The target is the ArnR1-like winged helix-turn-helix domain-containing protein from a Thorarchaeota archaeon.

Target sequence: MSRKKVYRSKMRILADMMRAVQEAGVEGAGPTKILYAANLSHDRLTQYLEELLEKELITILDSNCSNKTYLLTDKGREFLREFVKVERFSEAFGIEI

Starting minibinder sequence: EEEEEEEEEEEEERRERLQERFNEVLDEFFDELLELLDKGASSEEIEELRKKAYETMYRILKA

A model of the two together, with the target as the first chain:
């Protein structure tokens, strides 16, 4: 009962964010879209965006406007592909990642 | 009835321990994956890394 909120691993959270960016396509995803798609608080959004940028999994689209948008790098797409493979494997054993 | 509740709690605790051990294997796998991607590793090297993670997961399930 007290663990009603499901804890997601950090890697699952990062993958959720990258899926949101991938689904936005060539126009990129803004922070609000990522926040809602990955079900994040504002503080966690900021922290994890910085980590994704540092790891070069995402990059910033040239922002001539006030709001930044984000795109997946080639490294980010490869990482997400591997995450999906492992996710499918884990699900075969009834384990969520 | 009391035995059924204890069995459900023991099963849940065992599942949580399995989840934690899987999370540890996965965290290590993804950290190593990032290093391979930084080095421009081949798809074969990445596949081998993934297979090692799968082997570890199988060991955990058999224990």

All structures and effects on binding described here are computed predictions, not measurements.

## Step 1: Position 19

What does Gln19Arg, in the binder's first helix, do? Predicted binding is stronger. The glutamine hydrogen-bonds to the backbone of target Glu96. Arginine keeps that bond, adds one to the backbone of target Tyr7 and lies against target Ile95, probably thanks to its longer reach and extra donor groups. This design becomes the template, the best so far and the base for further changes.

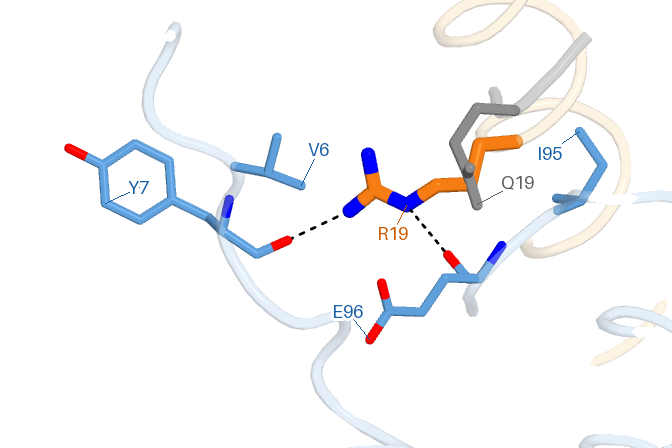
Gln19Arg, with the old side chain in gray, the new one in orange and target Val6, Tyr7, Ile95 and Glu96 in blue. Dashes in these pictures mark polar contacts in a single prediction; the discussion ignores those that don't recur across predictions.

## Step 2: Position 37

Does moving a methyl branch, as in Leu37Ile, matter? Predicted binding is about the same. Isoleucine still meets target Lys75 and Glu78 but no longer Phe79, so that particular contact seems dispensable. The template keeps leucine.

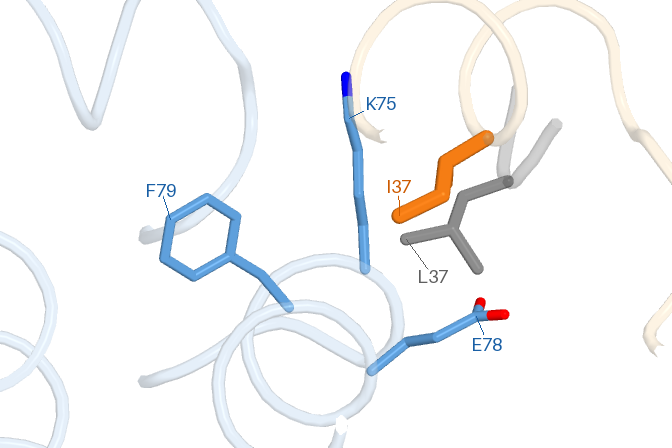
Leu37Ile beside target Lys75, Glu78 and Phe79.

## Step 3: Position 57

How does an arginine fare in the second helix, with Met57Arg? The predicted effect is strongly negative, and methionine stays. Both residues rest on target Phe89, and arginine even adds packing and a hydrogen bond with target Ser90. Elsewhere, however, binder Leu18 leaves target Ile95 and binder Tyr58 leaves target Phe89. New hydrogen bonds may not repay the lost packing and the cost of placing a charge on this largely nonpolar surface.

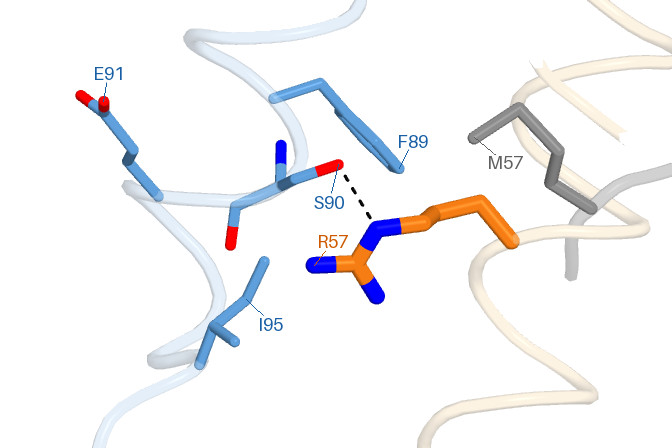
Met57Arg with target Phe89, Ser90, Glu91 and Ile95.

## Step 4: Positions 15, 26, 33 and 54

What comes of Arg15Tyr + Leu26Met + Leu33Asn + Tyr54Phe? Predicted binding is much weaker, so none is kept. Binder Tyr15 and Met26 both gain contacts. But Asn33 only grazes target Glu82, where leucine covered both it and Phe79, and Phe54 lacks the hydroxyl that bonded to the backbone of target Lys85. These losses are plausible causes, though the step cannot separate them.

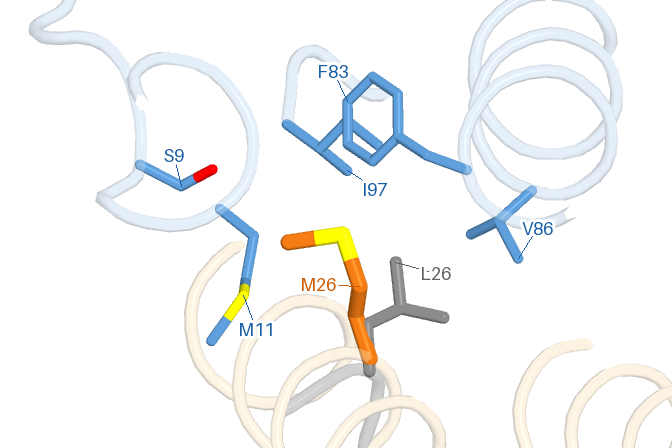
Leu26Met among target Ser9, Met11, Phe83, Val86 and Ile97.

## Step 5: Positions 38 and 50

What if Asp38Ser + Arg50Val replaces two charged residues? The result is a large negative predicted effect, and the template stands. Binder Asp38 had a salt bridge to target Lys75, and binder Arg50 had one to target Glu82 while lying along Lys85 and Val86. Those interactions vanish, as does the hydrogen bond from binder Tyr54 to the target backbone. Valine touches target Glu82 but has no charge to pair with it. Either change could contribute.

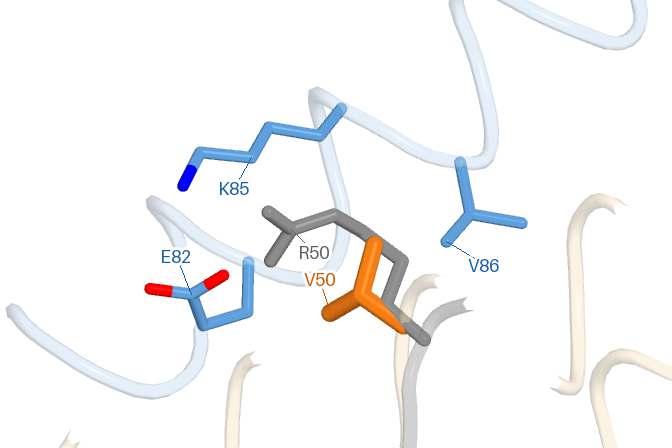
Arg50Val facing target Glu82, Lys85 and Val86.

## Step 6: Position 22

How does one ring compare with another in Phe22His? Histidine gives weaker predicted binding and is dropped. Like phenylalanine, it sits against target Ser90 and Ile95, and it adds a hydrogen bond to Ser90. The likely lesson is that a large nonpolar ring is worth more beside target Ile95 than an extra polar bond.

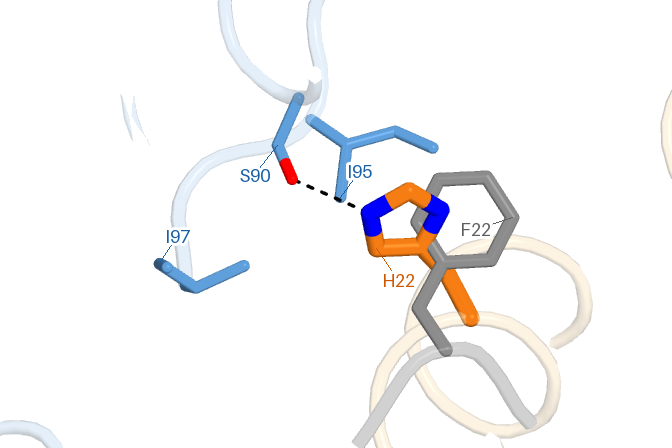
Phe22His near target Ser90, Ile95 and Ile97.

## Step 7: Positions 5, 12, 16 and 50

Where does Glu5Asp + Glu12Pro + Glu16Gly + Arg50Ala lead? It weakens predicted binding, and the set is discarded. The first three positions have little or no contact with the target, although proline and glycine can destabilize a helix. Ala50 gives up the salt bridge to target Glu82 and the packing on Lys85 and Val86, and binder Tyr54 again loses its hydrogen bond. The echo of step 5 suggests that Arg50 matters, without isolating it.

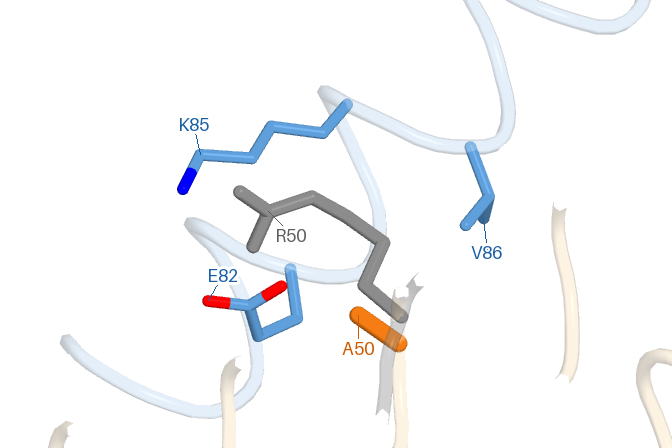
Arg50Ala with target Glu82, Lys85 and Val86.

## Step 8: Position 34

Can the target tell the isomers apart in Leu34Ile? Hardly, for the predicted effect is neutral. Isoleucine loses touch with target Leu57 but stays against Lys55 and Phe79, which appears to be enough. The template is unchanged.

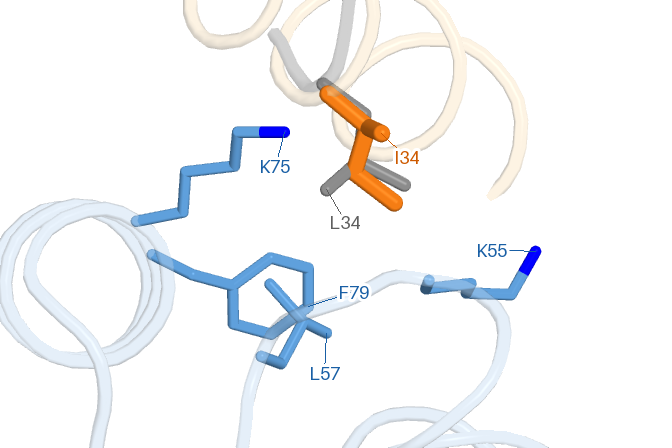
Leu34Ile among target Lys55, Leu57, Lys75 and Phe79.

## Step 9: Positions 37 and 54

What should we expect from Leu37Ile + Tyr54Met? Predicted binding holds roughly level, and neither change is adopted. Ile37 behaves as before. Met54 gives up the hydrogen bond to the backbone of target Lys85 but still covers Val86 and Phe89. Nonpolar packing may therefore be the main job of position 54, which makes the missing hydroxyl a less likely explanation for step 4.

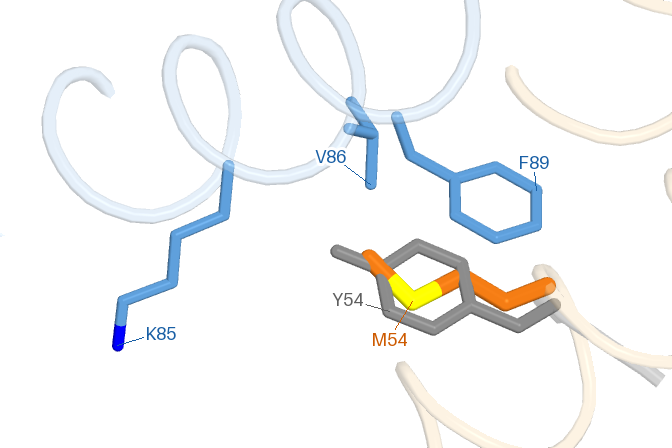
Tyr54Met against target Lys85, Val86 and Phe89.

## Step 10: Position 34 again

And a smaller side chain, with Leu34Val? There is no clear difference in predicted binding. Like isoleucine, valine keeps target Lys55 and Phe79 and lets go of Leu57, so this site seems to accept several aliphatic shapes. Leucine remains in the template.

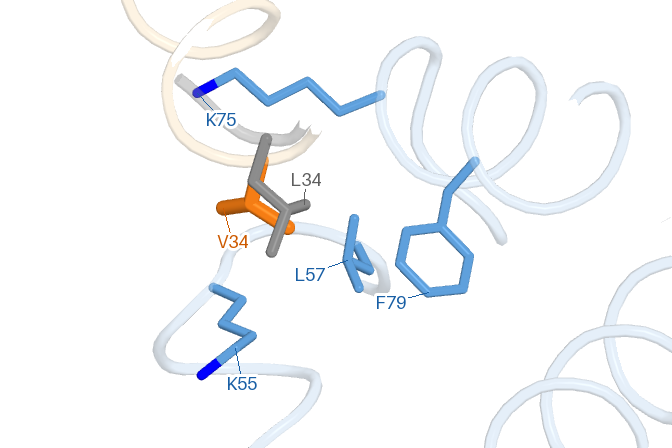
Leu34Val with target Lys55, Leu57, Lys75 and Phe79.

## Step 11: Positions 4 and 56

What do the lysines of Glu4Lys + Thr56Lys bring? The predicted effect is positive, and both enter the template. Neither position has a lasting contact with the target before or after, although binder Arg15 now settles against target Ile95. Making a very acidic binder less negative might help, but the contacts do not explain the gain directly.

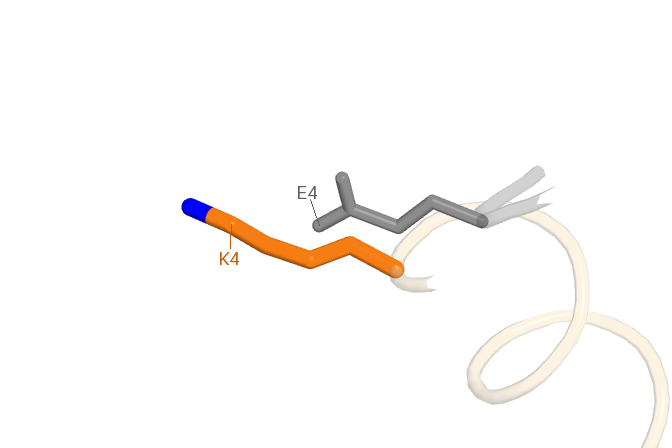
Glu4Lys, with the old binder laid onto the new pose and no target residue near enough to draw.

## Step 12: Positions 50 and 58

How does Arg50Ser + Tyr58Trp, one side chain smaller and one larger, turn out? Predicted binding falls sharply, and the pair is set aside. Tryptophan meets target Phe89 and Phe93 just as tyrosine does. Serine, though, scarcely reaches target Glu82 and replaces neither arginine's salt bridge nor its packing. Suspicion again falls on position 50, although the bulkier ring may share the blame.

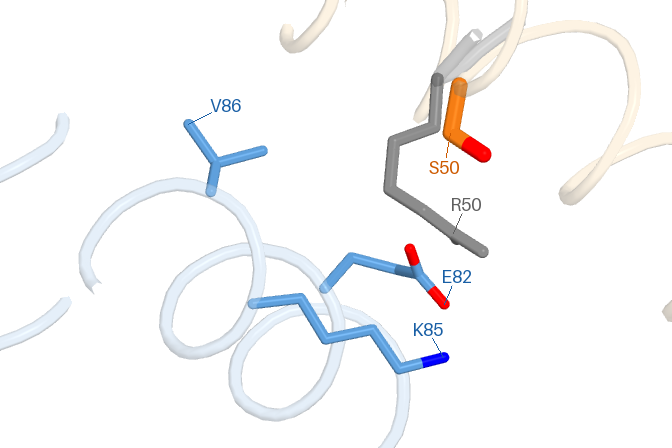
Arg50Ser opposite target Glu82, Lys85 and Val86.

## Step 13: Positions 38 and 61

Which way does Asp38Ala + Leu61Met move the design? It moves toward weaker predicted binding, so the template stays. Met61 retains leucine's contact with target Phe93. Ala38 removes a close like charge from beside target Glu56, but it also forfeits the salt bridge to Lys75 and offers almost nothing in exchange. That uncompensated loss is a possible cause.

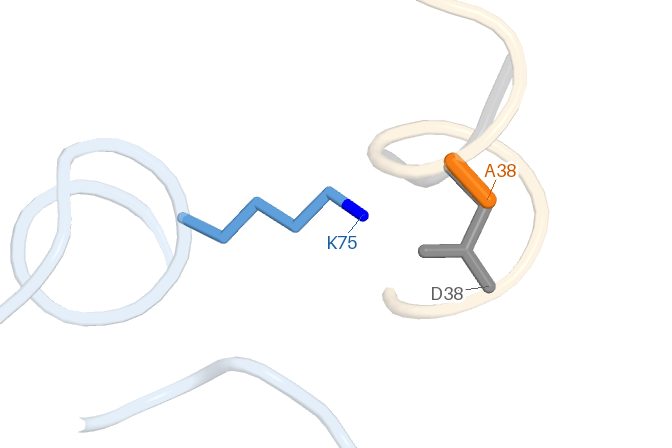
Asp38Ala next to target Lys75.

## Step 14: Positions 23 and 57

What follows from Asn23Thr + Met57Ala? Binding is predicted to be far weaker, and neither is retained. Binder Asn23 only brushes target Ser9 and Ile97, and threonine makes no lasting contact. Ala57 still touches target Phe89 but not Ser90. Binder Arg15 and Arg19 also slip off target Ile95, and binder Tyr54 off target Val86. Methionine's long, uncharged chain may help seat the binder, though its part is not isolated.

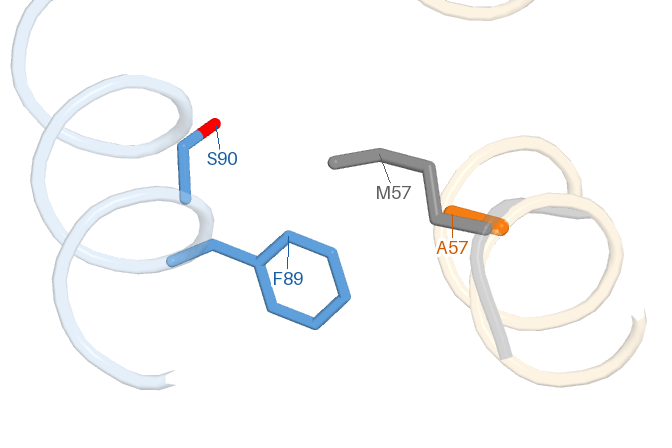
Met57Ala beside target Phe89 and Ser90.

## Step 15: Position 30

What does Phe30Thr do by itself? Its predicted effect is negative, and the template keeps phenylalanine. The ring spans target Met11, Phe79, Phe83 and Val86, whereas threonine reaches only Met11 and Phe79. In this setting, the smaller residue seems to uncover part of a hydrophobic patch with no new interaction to make up for it.

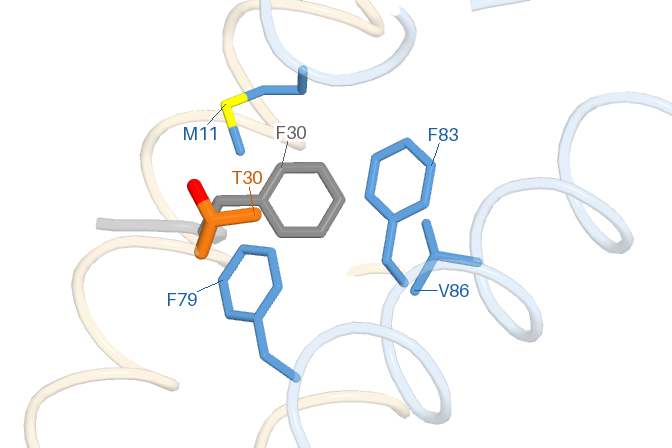
Phe30Thr among target Met11, Phe79, Phe83 and Val86.

## Step 16: Positions 16, 22, 46 and 58

How do the conservative changes Glu16Asp + Phe22Leu + Ile46Val + Tyr58Phe add up? Together they weaken predicted binding and are left behind. Leu22 keeps target Ile95 but trades Ser90 for Ile97, and Phe58 keeps target Phe93 but loses Phe89. Val46 still meets target Glu82, and position 16 is marginal to the interface. A preference for phenylalanine at position 22 would fit both this result and step 6, but other causes are possible.

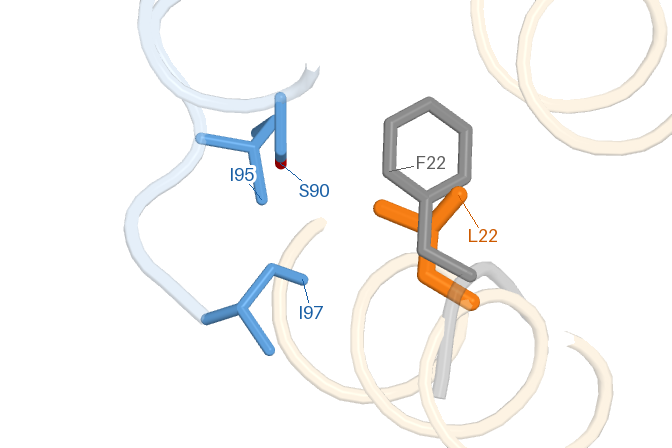
Phe22Leu with target Ser90, Ile95 and Ile97.

## Step 17: Positions 33 and 38

What happens with Leu33His + Asp38Glu? The predicted effect is large and negative, leaving the template as it is. His33 keeps target Glu82 but loses Phe79, as does the neighboring binder Leu37 lose that ring. Glu38 has the same charge as aspartate yet forms no salt bridge with target Lys75. As in step 4, a polar residue at position 33 accompanies a steep drop, which hints that target Phe79 needs a nonpolar partner there.

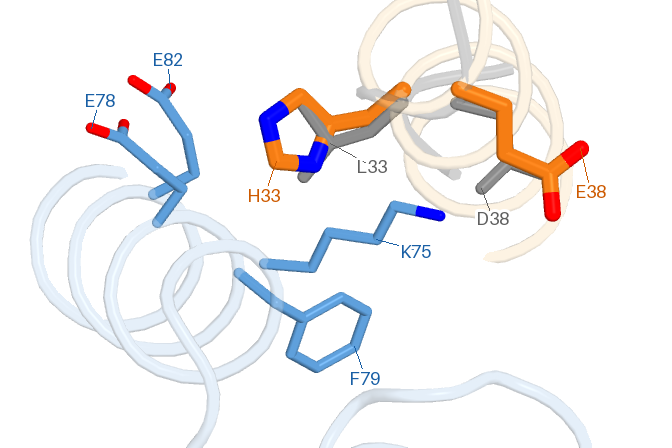
Leu33His + Asp38Glu alongside target Lys75, Glu78, Phe79 and Glu82.

## Step 18: Positions 18, 30, 38 and 61

What is the combined effect of Leu18Ile + Phe30Thr + Asp38Ser + Leu61Ala? Predicted binding is stronger, and all four join the template. Thr30 again gives up target Phe83 and Val86, but this time it also meets Lys10 and hydrogen-bonds to the backbone of Met11. Ser38 exchanges the salt bridge to target Lys75 for a hydrogen bond from its own backbone, rests against target Lys55 and puts no like charge near Glu56. Ile18 and Ala61 keep their respective partners, target Ile95 and Phe93.

Elsewhere, binder Asn23 now bonds to the backbone of target Tyr7, and binder Phe22 reaches target Phe93. Since Phe30Thr alone has a negative predicted effect, the combination may seat the first helix differently and so open up new polar contacts. No single change can take the credit.

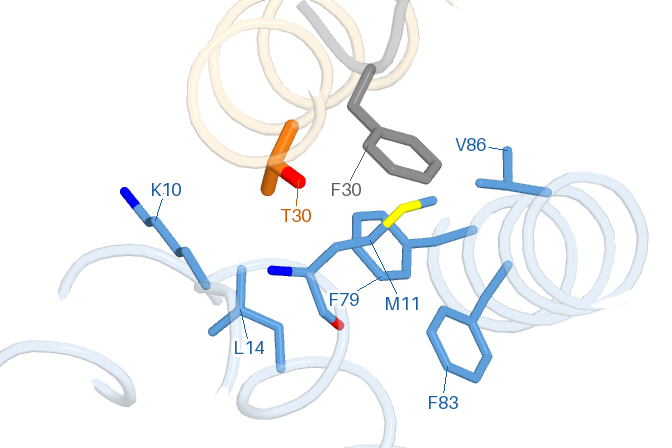
Phe30Thr with target Lys10, Met11, Leu14, Phe79, Phe83 and Val86.

## Step 19: Position 37 again

How does Leu37Ile behave on this template? Predicted binding is essentially unchanged, so leucine stays. Isoleucine adds target Lys75 to the existing contacts with Glu78 and Phe79, and binder Ser38 gains a hydrogen bond to the backbone of target Lys55. Despite those additions, the two isomers again appear interchangeable.

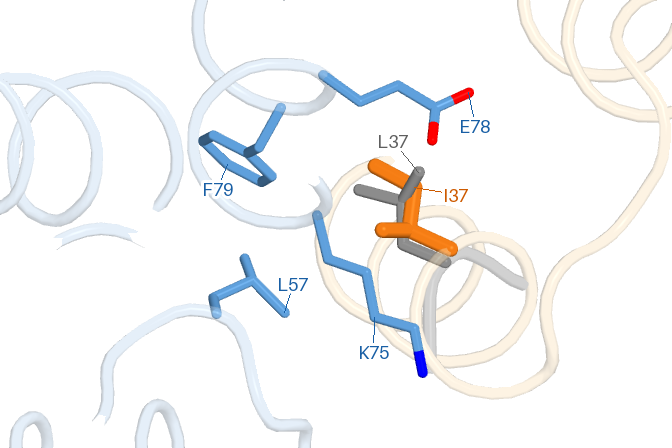
Leu37Ile near target Leu57, Lys75, Glu78 and Phe79.

## What the target asks of a binder

The best design is the template from step 18, with far stronger predicted binding than the start and a confidently modelled interface. It carries Glu4Lys + Leu18Ile + Gln19Arg + Phe30Thr + Asp38Ser + Thr56Lys + Leu61Ala.

Final sequence: EEEKEEEEEEEEERRERIRERFNEVLDEFTDELLELLSKGASSEEIEELRKKAYEKMYRIAKA

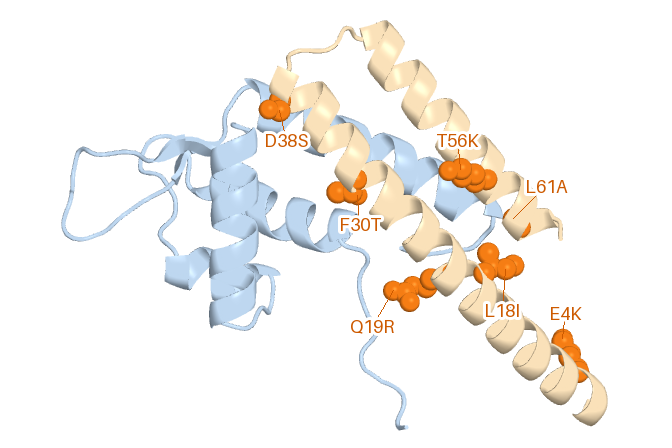
The whole final complex, with the target in pale blue, the binder in pale orange and side chains that differ from the start as orange spheres.

The predictions favor two helices that lay a nonpolar face across the target's Met11, Phe79, Val86, Phe89, Phe93, Ile95 and Ile97. On the binder, Phe22, Leu26, Phe29, Leu33 and Met57 supply much of that face. The evidence points to a nonpolar ring at 22, a long uncharged chain at 57 and, less directly, a hydrophobic residue at 33. There is more latitude nearby: leucine, isoleucine or valine at 34, leucine or isoleucine at 37, and tyrosine or methionine at 54.

Around this face, the predictions favor arginines that both pack and make polar bonds. Binder Arg19 lies on target Ile95 and bonds to the backbone of Glu96, while binder Arg50 pairs with target Glu82. Every design lacking Arg50 has weaker predicted binding, though each also carries other changes. Small hydroxyl-bearing residues at binder positions 30 and 38 are favored only within the combination of step 18, and the lysines at 4 and 56 are supported only as a pair.

The things to avoid, on these predictions, are polar or charged replacements at binder positions 22, 33 and 57, short side chains at 50 and 57, and giving up the contacts at 30 or 38 with nothing in their place.